The target is a rhodanese-like domain-containing protein from Pseudomonadota.

Target sequence: MKRSITPSELAKRLETGGAPLILDVRRTEDAQADPSQVPGAEGRDPTEAEVWAAELPPDREVVIYCKHGRSISNTVLETLQARGVNACFIEGGLTAWNEAADDKPHVEKS

Starting antibody Fv, numbered sequentially along each chain: VH: QVQLQQSGGGSVKPGGSLKLSCSASGFTYNNHPSSWVRQTPEKRLEWVASMLTPKYIHYPDTVKGRFTISRDTVKNIVYLQMSSLRSEDTAMYYCVRLVQDIRYWGQGTTVTVSS VL: DVLLTQTPLSLPVSLGEQASISCRSSQSLLDDYGNNLLEWYLQKPGQSPKLLIYKASNRASGVPDRFSGSGSGTDFTLKISRVEAEDLGIYYCFQIHSGPWTFGGGTKLEIK

Predicted starting complex, target first:
Amino acid sequence: MKRSITPSELAKRLETGGAPLILDVRRTEDAQADPSQVPGAEGRDPTEAEVWAAELPPDREVVIYCKHGRSISNTVLETLQARGVNACFIEGGLTAWNEAADDKPHVEKS
Amino acid sequence: QVQLQQSGGGSVKPGGSLKLSCSASGFTYNNHPSSWVRQTPEKRLEWVASMLTPKYIHYPDTVKGRFTISRDTVKNIVYLQMSSLRSEDTAMYYCVRLVQDIRYWGQGTTVTVSS
Amino acid sequence: DVLLTQTPLSLPVSLGEQASISCRSSQSLLDDYGNNLLEWYLQKPGQSPKLLIYKASNRASGVPDRFSGSGSGTDFTLKISRVEAEDLGIYYCFQIHSGPWTFGGGTKLEIK
């Protein structure tokens, strides 16, 4: 199982169905500074990951993201994987998602 | 549960414009992937627009530059603005929303382009 | 563009018989996660298309288990184990693997 998914790979999945459960694990200050979200995302406090991970649907694929896809995403991912959750994070986080809009792999130009 | 209600169709001459609307109810989020599909008189189905976000919008070459998908997230409405209409654009137009793994279709709106 | 070829174009059946519809793709519809990005729809007379099967083999909510989808890569089949009157209409396959997204030409299921 891959630890990460690129923005382009995720966009394709969101448009084709079978979309994973998407969790916004940004710190509150980062979420307040940029209220935009990946479509369908639900906010979760990354410091409470042990608590809410127990409530996730057991067979659902999960994609998490933070601002840059670094320490918070890795820490939350380890918590989810320790509980057997099929999870990965967005490479480069919300920043990369917002920057990749024009490079989607399923886009036909002409 | 999930319901898509369409409006805005009609008859126009070649070169004309129409704007189709699709309002949605029965779900909490207004940012679900949206698309438009048309059915020709010959019953052929053709995808004509898709939108995941305002930054992820796509069209086939047959309508690119003439059709524009947009949305009003407050009212939960998806639009299709059609310009420079041609006789081959005559079709039943359906709005489609992907909610989880299910594509929900509106009831259809007829667009007729003829002189 | 990905071409979807459905066979047969018309399928006359008696009620209670099994029906089988084929969809062939000009390119593989398998994604990097092992999903076949093919859907099946039924359009009953006077209605909009309704989703029956997603990811080649998963029944949508509320779809009877007499419908089953199978296949992988380029060859896909929809089966109806015992046709009922409510199953009559036009069946379409639809690929969402590669843009532009495309539909098959349709298969009309009708009474013999």

All structures and binding outcomes described here were predicted by computation, not measured in a laboratory.

## Light-chain L37→S

Light-chain L37→S was predicted to be tolerated, and the starting design stayed as the reference, the best design so far. Leucine in CDR-L1 had rested against target T16, which the shorter serine hardly reached. Heavy-chain L98 also lost contact with target G17, apparently at little cost.

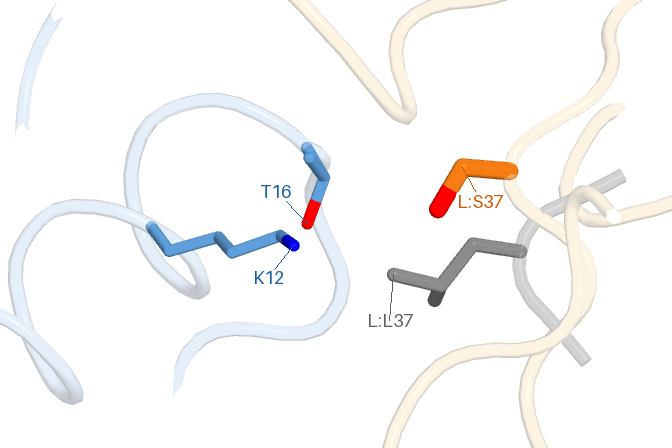
Light-chain L37→S near target K12 and T16, with the old side chain gray, the new one orange and target residues blue. Each close-up shows one of several predicted models, with close polar atoms joined by dashes; the description keeps to bonds found in a majority of the models.

## Light-chain L37→Q

Light-chain L37→Q came out behind in the prediction and was dropped. Glutamine still met target T16, but the antibody shifted, separating heavy-chain Y56 from target W97 and light-chain D32 from the like-charged target E9. Since serine was tolerated, the trouble may have been fitting a longer polar side chain here.

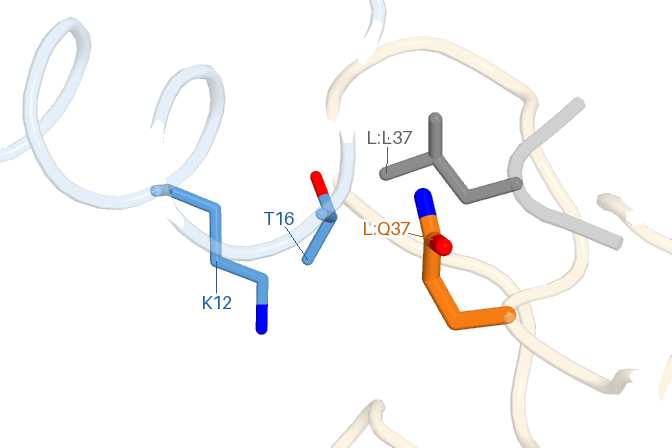
Light-chain L37→Q with target K12 and T16.

## Heavy-chain Y29→Q

Computed binding went up with heavy-chain Y29→Q, which became the reference. The CDR-H1 tyrosine had only grazed target E42, and glutamine made no consistent contact with the target, so the contacts did not explain the gain.

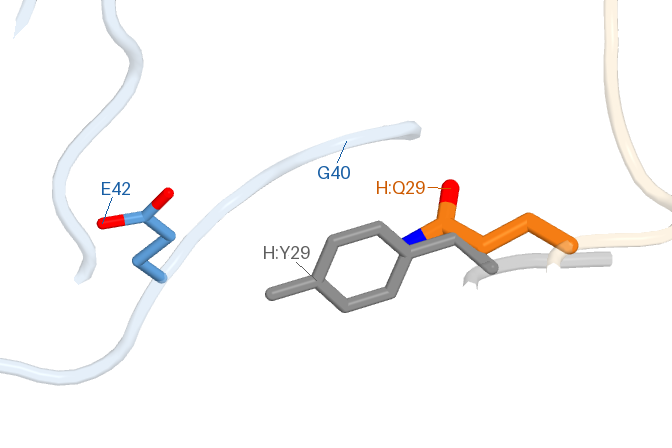
Heavy-chain Y29→Q with target G40 and E42.

## Heavy-chain H58→Y

Heavy-chain H58→Y left computed binding about unchanged and was not kept. Histidine in CDR-H2 had leaned on target K104, whereas tyrosine lay against target V107. One ring contact seems to have replaced another of similar value.

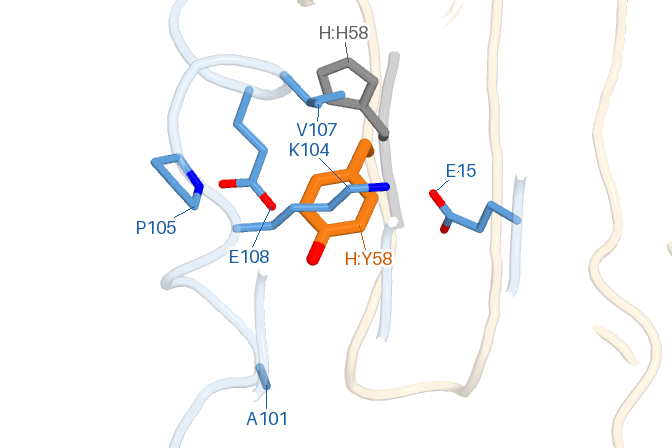
Heavy-chain H58→Y with target residues including K104, P105 and V107.

## Heavy-chain H58→Y/R103→N

Heavy-chain H58→Y/R103→N was predicted to be severely damaging and was discarded. In the reference, heavy-chain H58 touched target K104, and heavy-chain R103 in CDR-H3 hydrogen-bonded to the backbone of target E15. The mutant could not be placed reliably on the target. Because H58→Y alone was tolerated, R103→N was the likelier cause, alone or in combination; asparagine may be too short to reach that backbone.

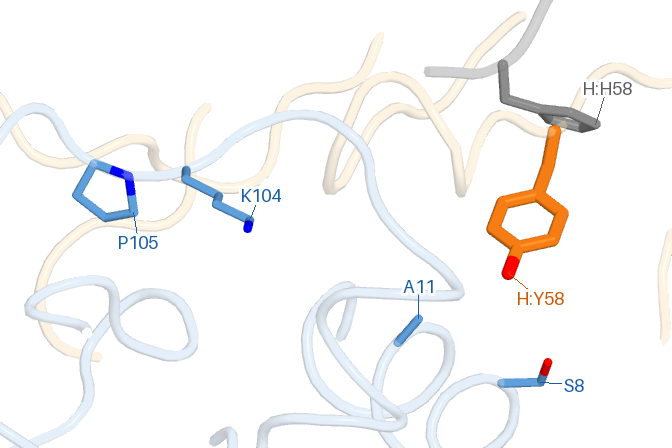
The heavy-chain H58→Y mutation of this pair, with target S8, A11, K104 and P105.

## Heavy-chain Y56→F

Heavy-chain Y56→F came out level in the prediction, so the reference stood. Tyrosine in CDR-H2 had covered target A11, W97 and A100, and phenylalanine kept A11 and W97. Neither the hydroxyl nor the contact with target A100 appeared to contribute much.

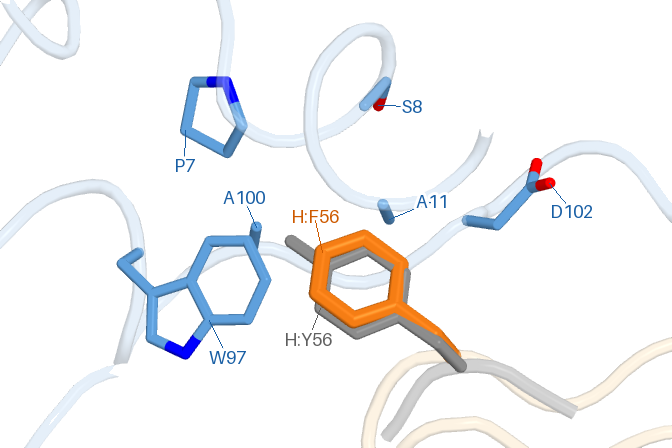
Heavy-chain Y56→F with target A11, W97 and A100.

## Heavy-chain Y56→R

The heavy-chain Y56→R mutant was expected to be a stronger binder and became the reference. Where tyrosine had lain against target A11, W97 and A100, arginine contacted target W97 and A101 and hydrogen-bonded to the W97 backbone. Its long stem can pack while its tip donates a hydrogen bond, a combination that plausibly suited this target helix.

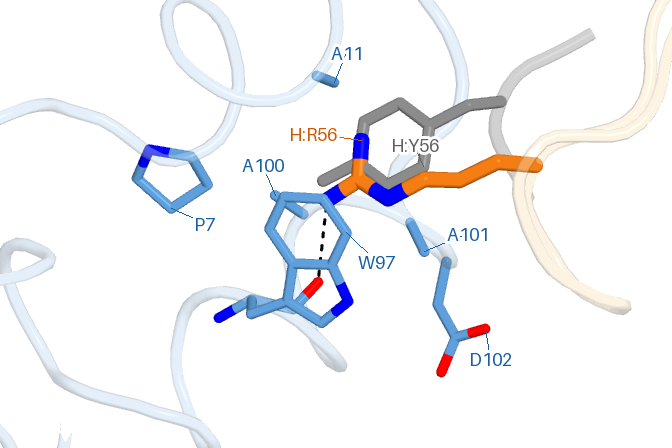
Heavy-chain Y56→R with target A11, W97, A100 and A101.

## Heavy-chain L52→F/D101→A

Computed binding fell sharply with heavy-chain L52→F/D101→A, and neither mutation was kept. Heavy-chain L52 in CDR-H2 had nestled among target A11, L14, E15, P39 and W97, while heavy-chain D101 in CDR-H3 hydrogen-bonded to the target G18 backbone. No dependable binding mode emerged for the mutant. Phenylalanine may have crowded the leucine's site, and alanine has no side-chain group for hydrogen bonding, but the effects could not be separated.

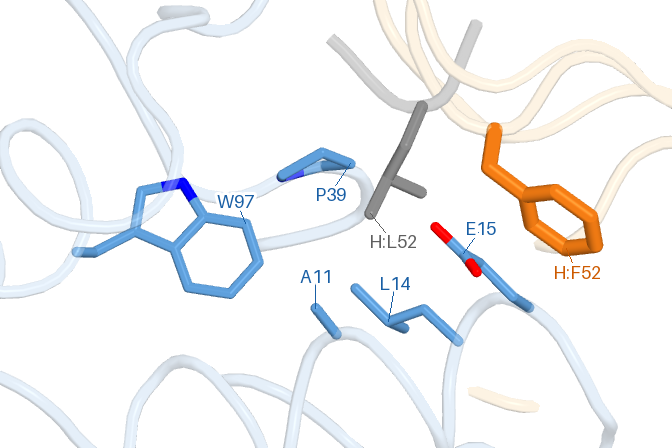
The heavy-chain L52→F mutation of this pair, with target A11, L14, E15, P39 and W97.

## Heavy-chain R56→L

Heavy-chain R56→L was computed to be unfavorable, and arginine stayed. Leucine still touched target A101 but lost both the packing and the hydrogen bond at target W97. The antibody moved, and heavy-chain D101 lost its bond to target G18. New contacts evidently did not compensate: heavy-chain L98 met target T16, while target K2 formed a salt bridge with light-chain D32 and touched light-chain Y33.

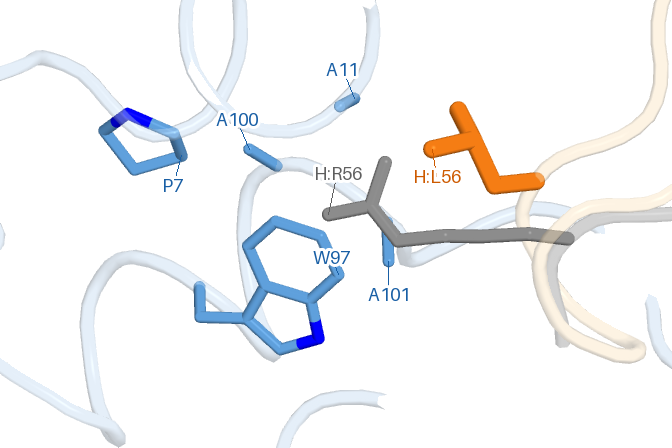
Heavy-chain R56→L with target A11, W97 and A101.

## Heavy-chain R56→G

The heavy-chain R56→G mutant was expected to be a far weaker binder and was set aside. Its position on the target was uncertain. Glycine removed the side chain that had engaged target W97 and A101, and its flexibility may also have loosened CDR-H2.

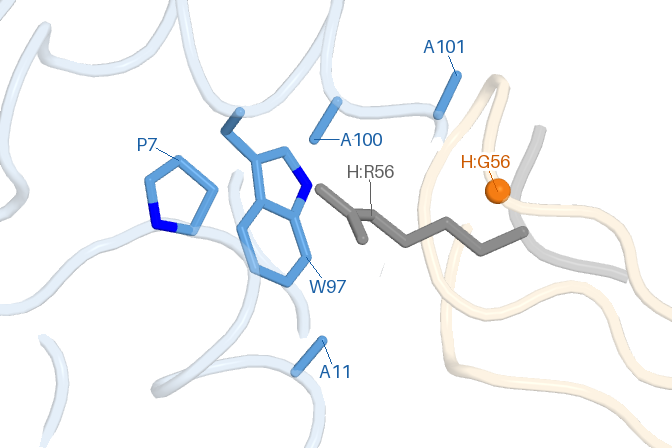
Heavy-chain R56→G with target W97, A100 and A101.

## Heavy-chain L98→W/light-chain L37→Q

Heavy-chain L98→W/light-chain L37→Q came out far behind in the prediction and was rejected. Heavy-chain L98 in CDR-H3 had contacted target E15 and G17, and light-chain L37 had contacted target T16; the mutant gave no trustworthy complex. Tryptophan may have been too bulky at the end of this target helix. However, L37→Q had already been unfavorable in the starting design, so the loss could not be assigned to tryptophan alone.

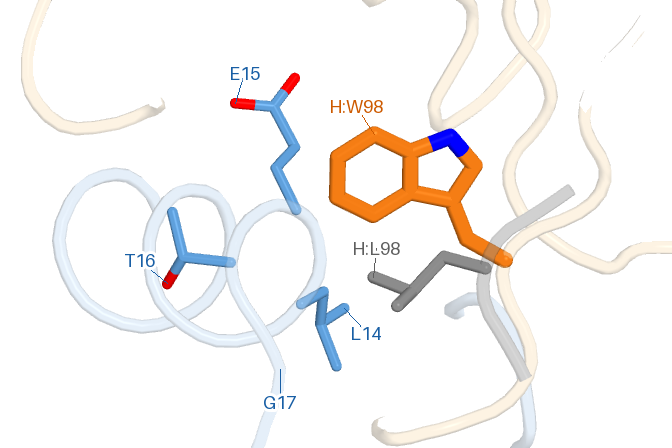
Heavy-chain L98→W, overlaid on the reference's pose, with target L14, E15, T16 and G17.

## Light-chain I96→L

Light-chain I96→L was predicted to be damaging and was not carried forward. Isoleucine in CDR-L3 had sat against target T16, whereas leucine only brushed target E15 and T16. The antibody resettled, with light-chain Y33 moving from target R13 to E9. As the two side chains are isomers, the position of the branch probably mattered.

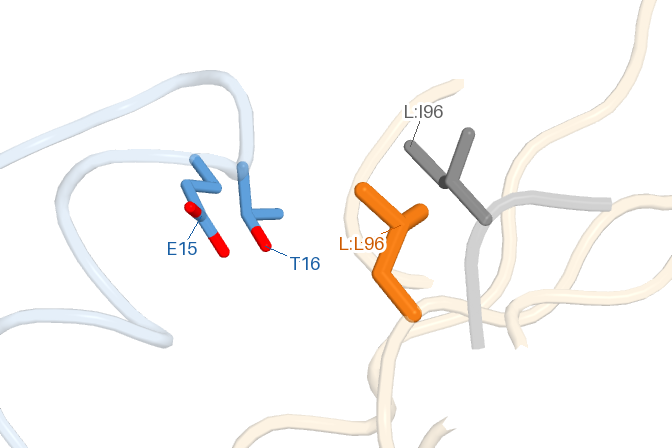
Light-chain I96→L with target E15 and T16.

## Heavy-chain N31→I

Heavy-chain N31→I was computed to be neutral, leaving the reference unchanged. Asparagine in CDR-H1 had touched target P39 and hydrogen-bonded to the target G40 backbone, while isoleucine made only glancing contact with either. That bond seemed to be worth little, as is common when water can take a partner's place.

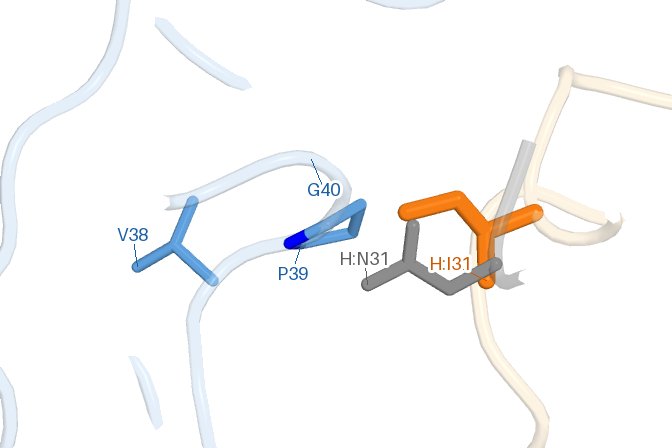
Heavy-chain N31→I with target V38, P39 and G40.

## Heavy-chain R56→M

Computed binding went down with heavy-chain R56→M, so arginine was retained. Methionine spread over target A11, W97, A100 and A101, but the hydrogen bond to the W97 backbone was gone and the antibody shifted. Together with the other mutants here, this suggested that nonpolar contact could not replace arginine's charged, hydrogen-bonding tip.

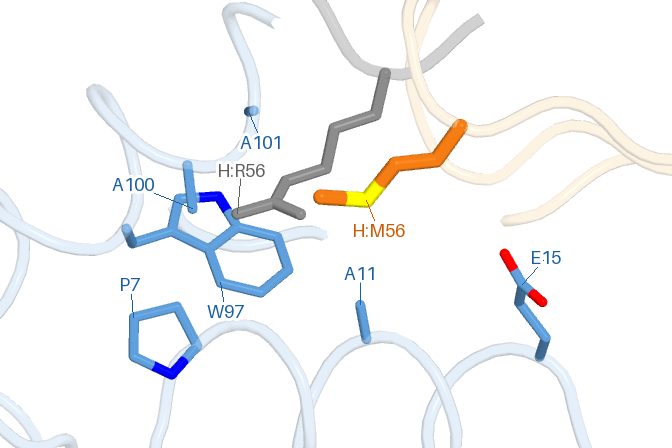
Heavy-chain R56→M with target A11, W97, A100 and A101.

## Light-chain Y33→R

Light-chain Y33→R was predicted to be advantageous and joined the reference. Like the CDR-L1 tyrosine it replaced, arginine lay against target R13, but it added a salt bridge to target E61. That attraction apparently outweighed the cost of bringing two positive side chains together.

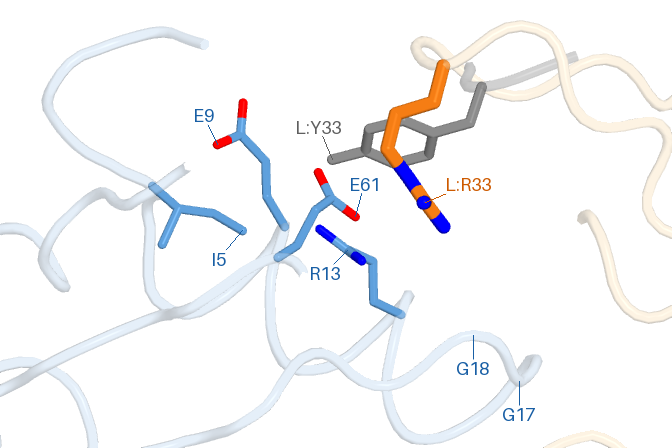
Light-chain Y33→R with target E9, R13 and E61.

## Heavy-chain N31→D/Y59→H

Heavy-chain N31→D/Y59→H came out ahead in the prediction, and both mutations entered the reference. Heavy-chain residue 31 touched target P39 before and after, while residue 59 in CDR-H2 had no lasting target contact in either form. The contacts offered no explanation, and neither mutation was tried alone.

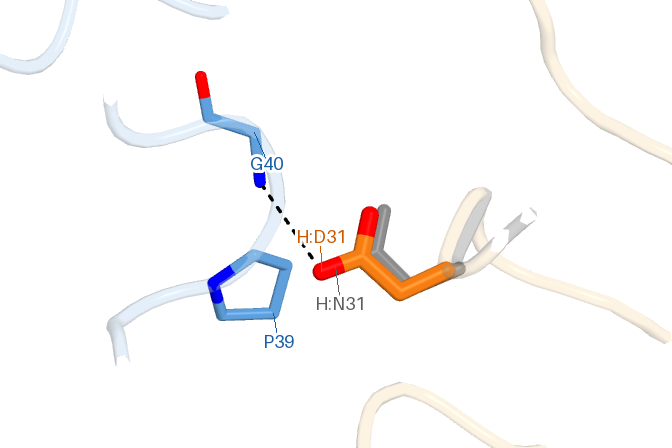
The heavy-chain N31→D mutation of this pair, with target P39 and G40.

## Heavy-chain P33→A

Heavy-chain P33→A was predicted to be tolerated but was not adopted. Proline in CDR-H1 had skimmed target L14, and alanine was similarly peripheral to target L14 and E15. Heavy-chain L98 gained contact with target T16 without evident benefit.

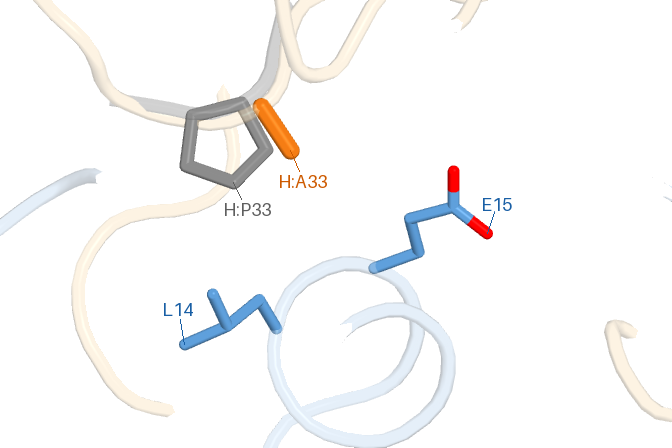
Heavy-chain P33→A with target L14 and E15.

## Heavy-chain T53→V

Heavy-chain T53→V was computed to be strongly unfavorable and was dropped. Threonine in CDR-H2 had rested on target P39; valine touched target P39 and W97, but with the antibody displaced. The two residues are nearly the same shape, so the hydroxyl may have supported the loop's conformation, though the contacts did not account for so large a loss.

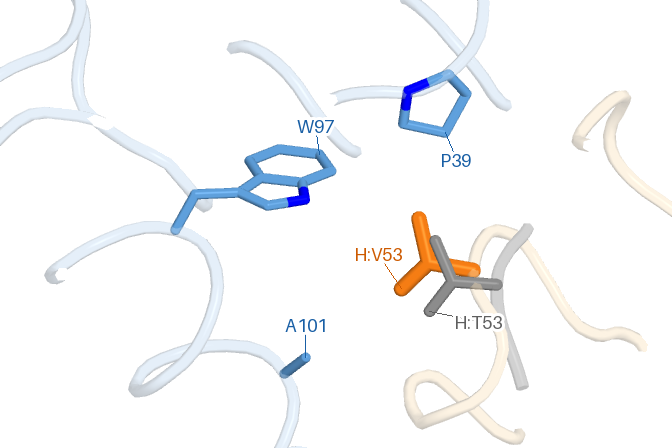
Heavy-chain T53→V with target P39, W97 and A101.

## The resulting design

The best design carried heavy-chain Y29→Q/N31→D/Y56→R/Y59→H and light-chain Y33→R. It was expected to be a much stronger binder than the starting design, and its interface was modelled with confidence.

Final sequence: VH: QVQLQQSGGGSVKPGGSLKLSCSASGFTQNDHPSSWVRQTPEKRLEWVASMLTPKRIHHPDTVKGRFTISRDTVKNIVYLQMSSLRSEDTAMYYCVRLVQDIRYWGQGTTVTVSS VL: DVLLTQTPLSLPVSLGEQASISCRSSQSLLDDRGNNLLEWYLQKPGQSPKLLIYKASNRASGVPDRFSGSGSGTDFTLKISRVEAEDLGIYYCFQIHSGPWTFGGGTKLEIK

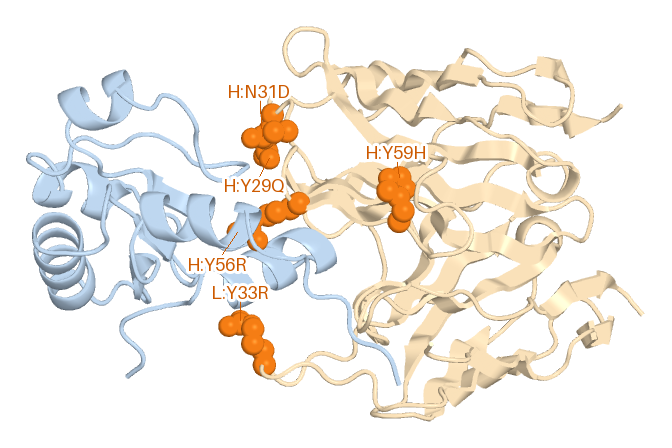
The final complex, with the target pale blue, the antibody pale orange and side chains that differ from the start as orange spheres.

## What the predictions favored

Against target A11, L14, E15, P39 and W97, the favored designs retained leucine at heavy-chain 52, with threonine rather than valine beside it at 53. Heavy-chain 56 did best as arginine, which both packed against target W97 and bonded to its backbone. Nearby, heavy-chain K55 formed a salt bridge with target D102 in the final model, though it was never varied.

Along target E15 to G18, the favored designs kept heavy-chain D101 and R103 as hydrogen-bond partners for the backbone, and heavy-chain L98 and light-chain I96 for aliphatic packing. Evidence for heavy-chain L52, L98, D101 and R103 came only from double mutants. Light-chain 33 favored arginine, within reach of target E61. Heavy-chain Q29 and the D31/H59 pair also helped, for unclear reasons.

The predictions left room for serine at light-chain 37 and for the single mutations tried at heavy-chain 31, 33 and 58. They argued against nonpolar residues or glycine in place of heavy-chain R56, glutamine at light-chain 37 and, more tentatively, aromatic bulk at heavy-chain 52 or 98. They also disfavored two seemingly conservative swaps, light-chain I96→L and especially heavy-chain T53→V.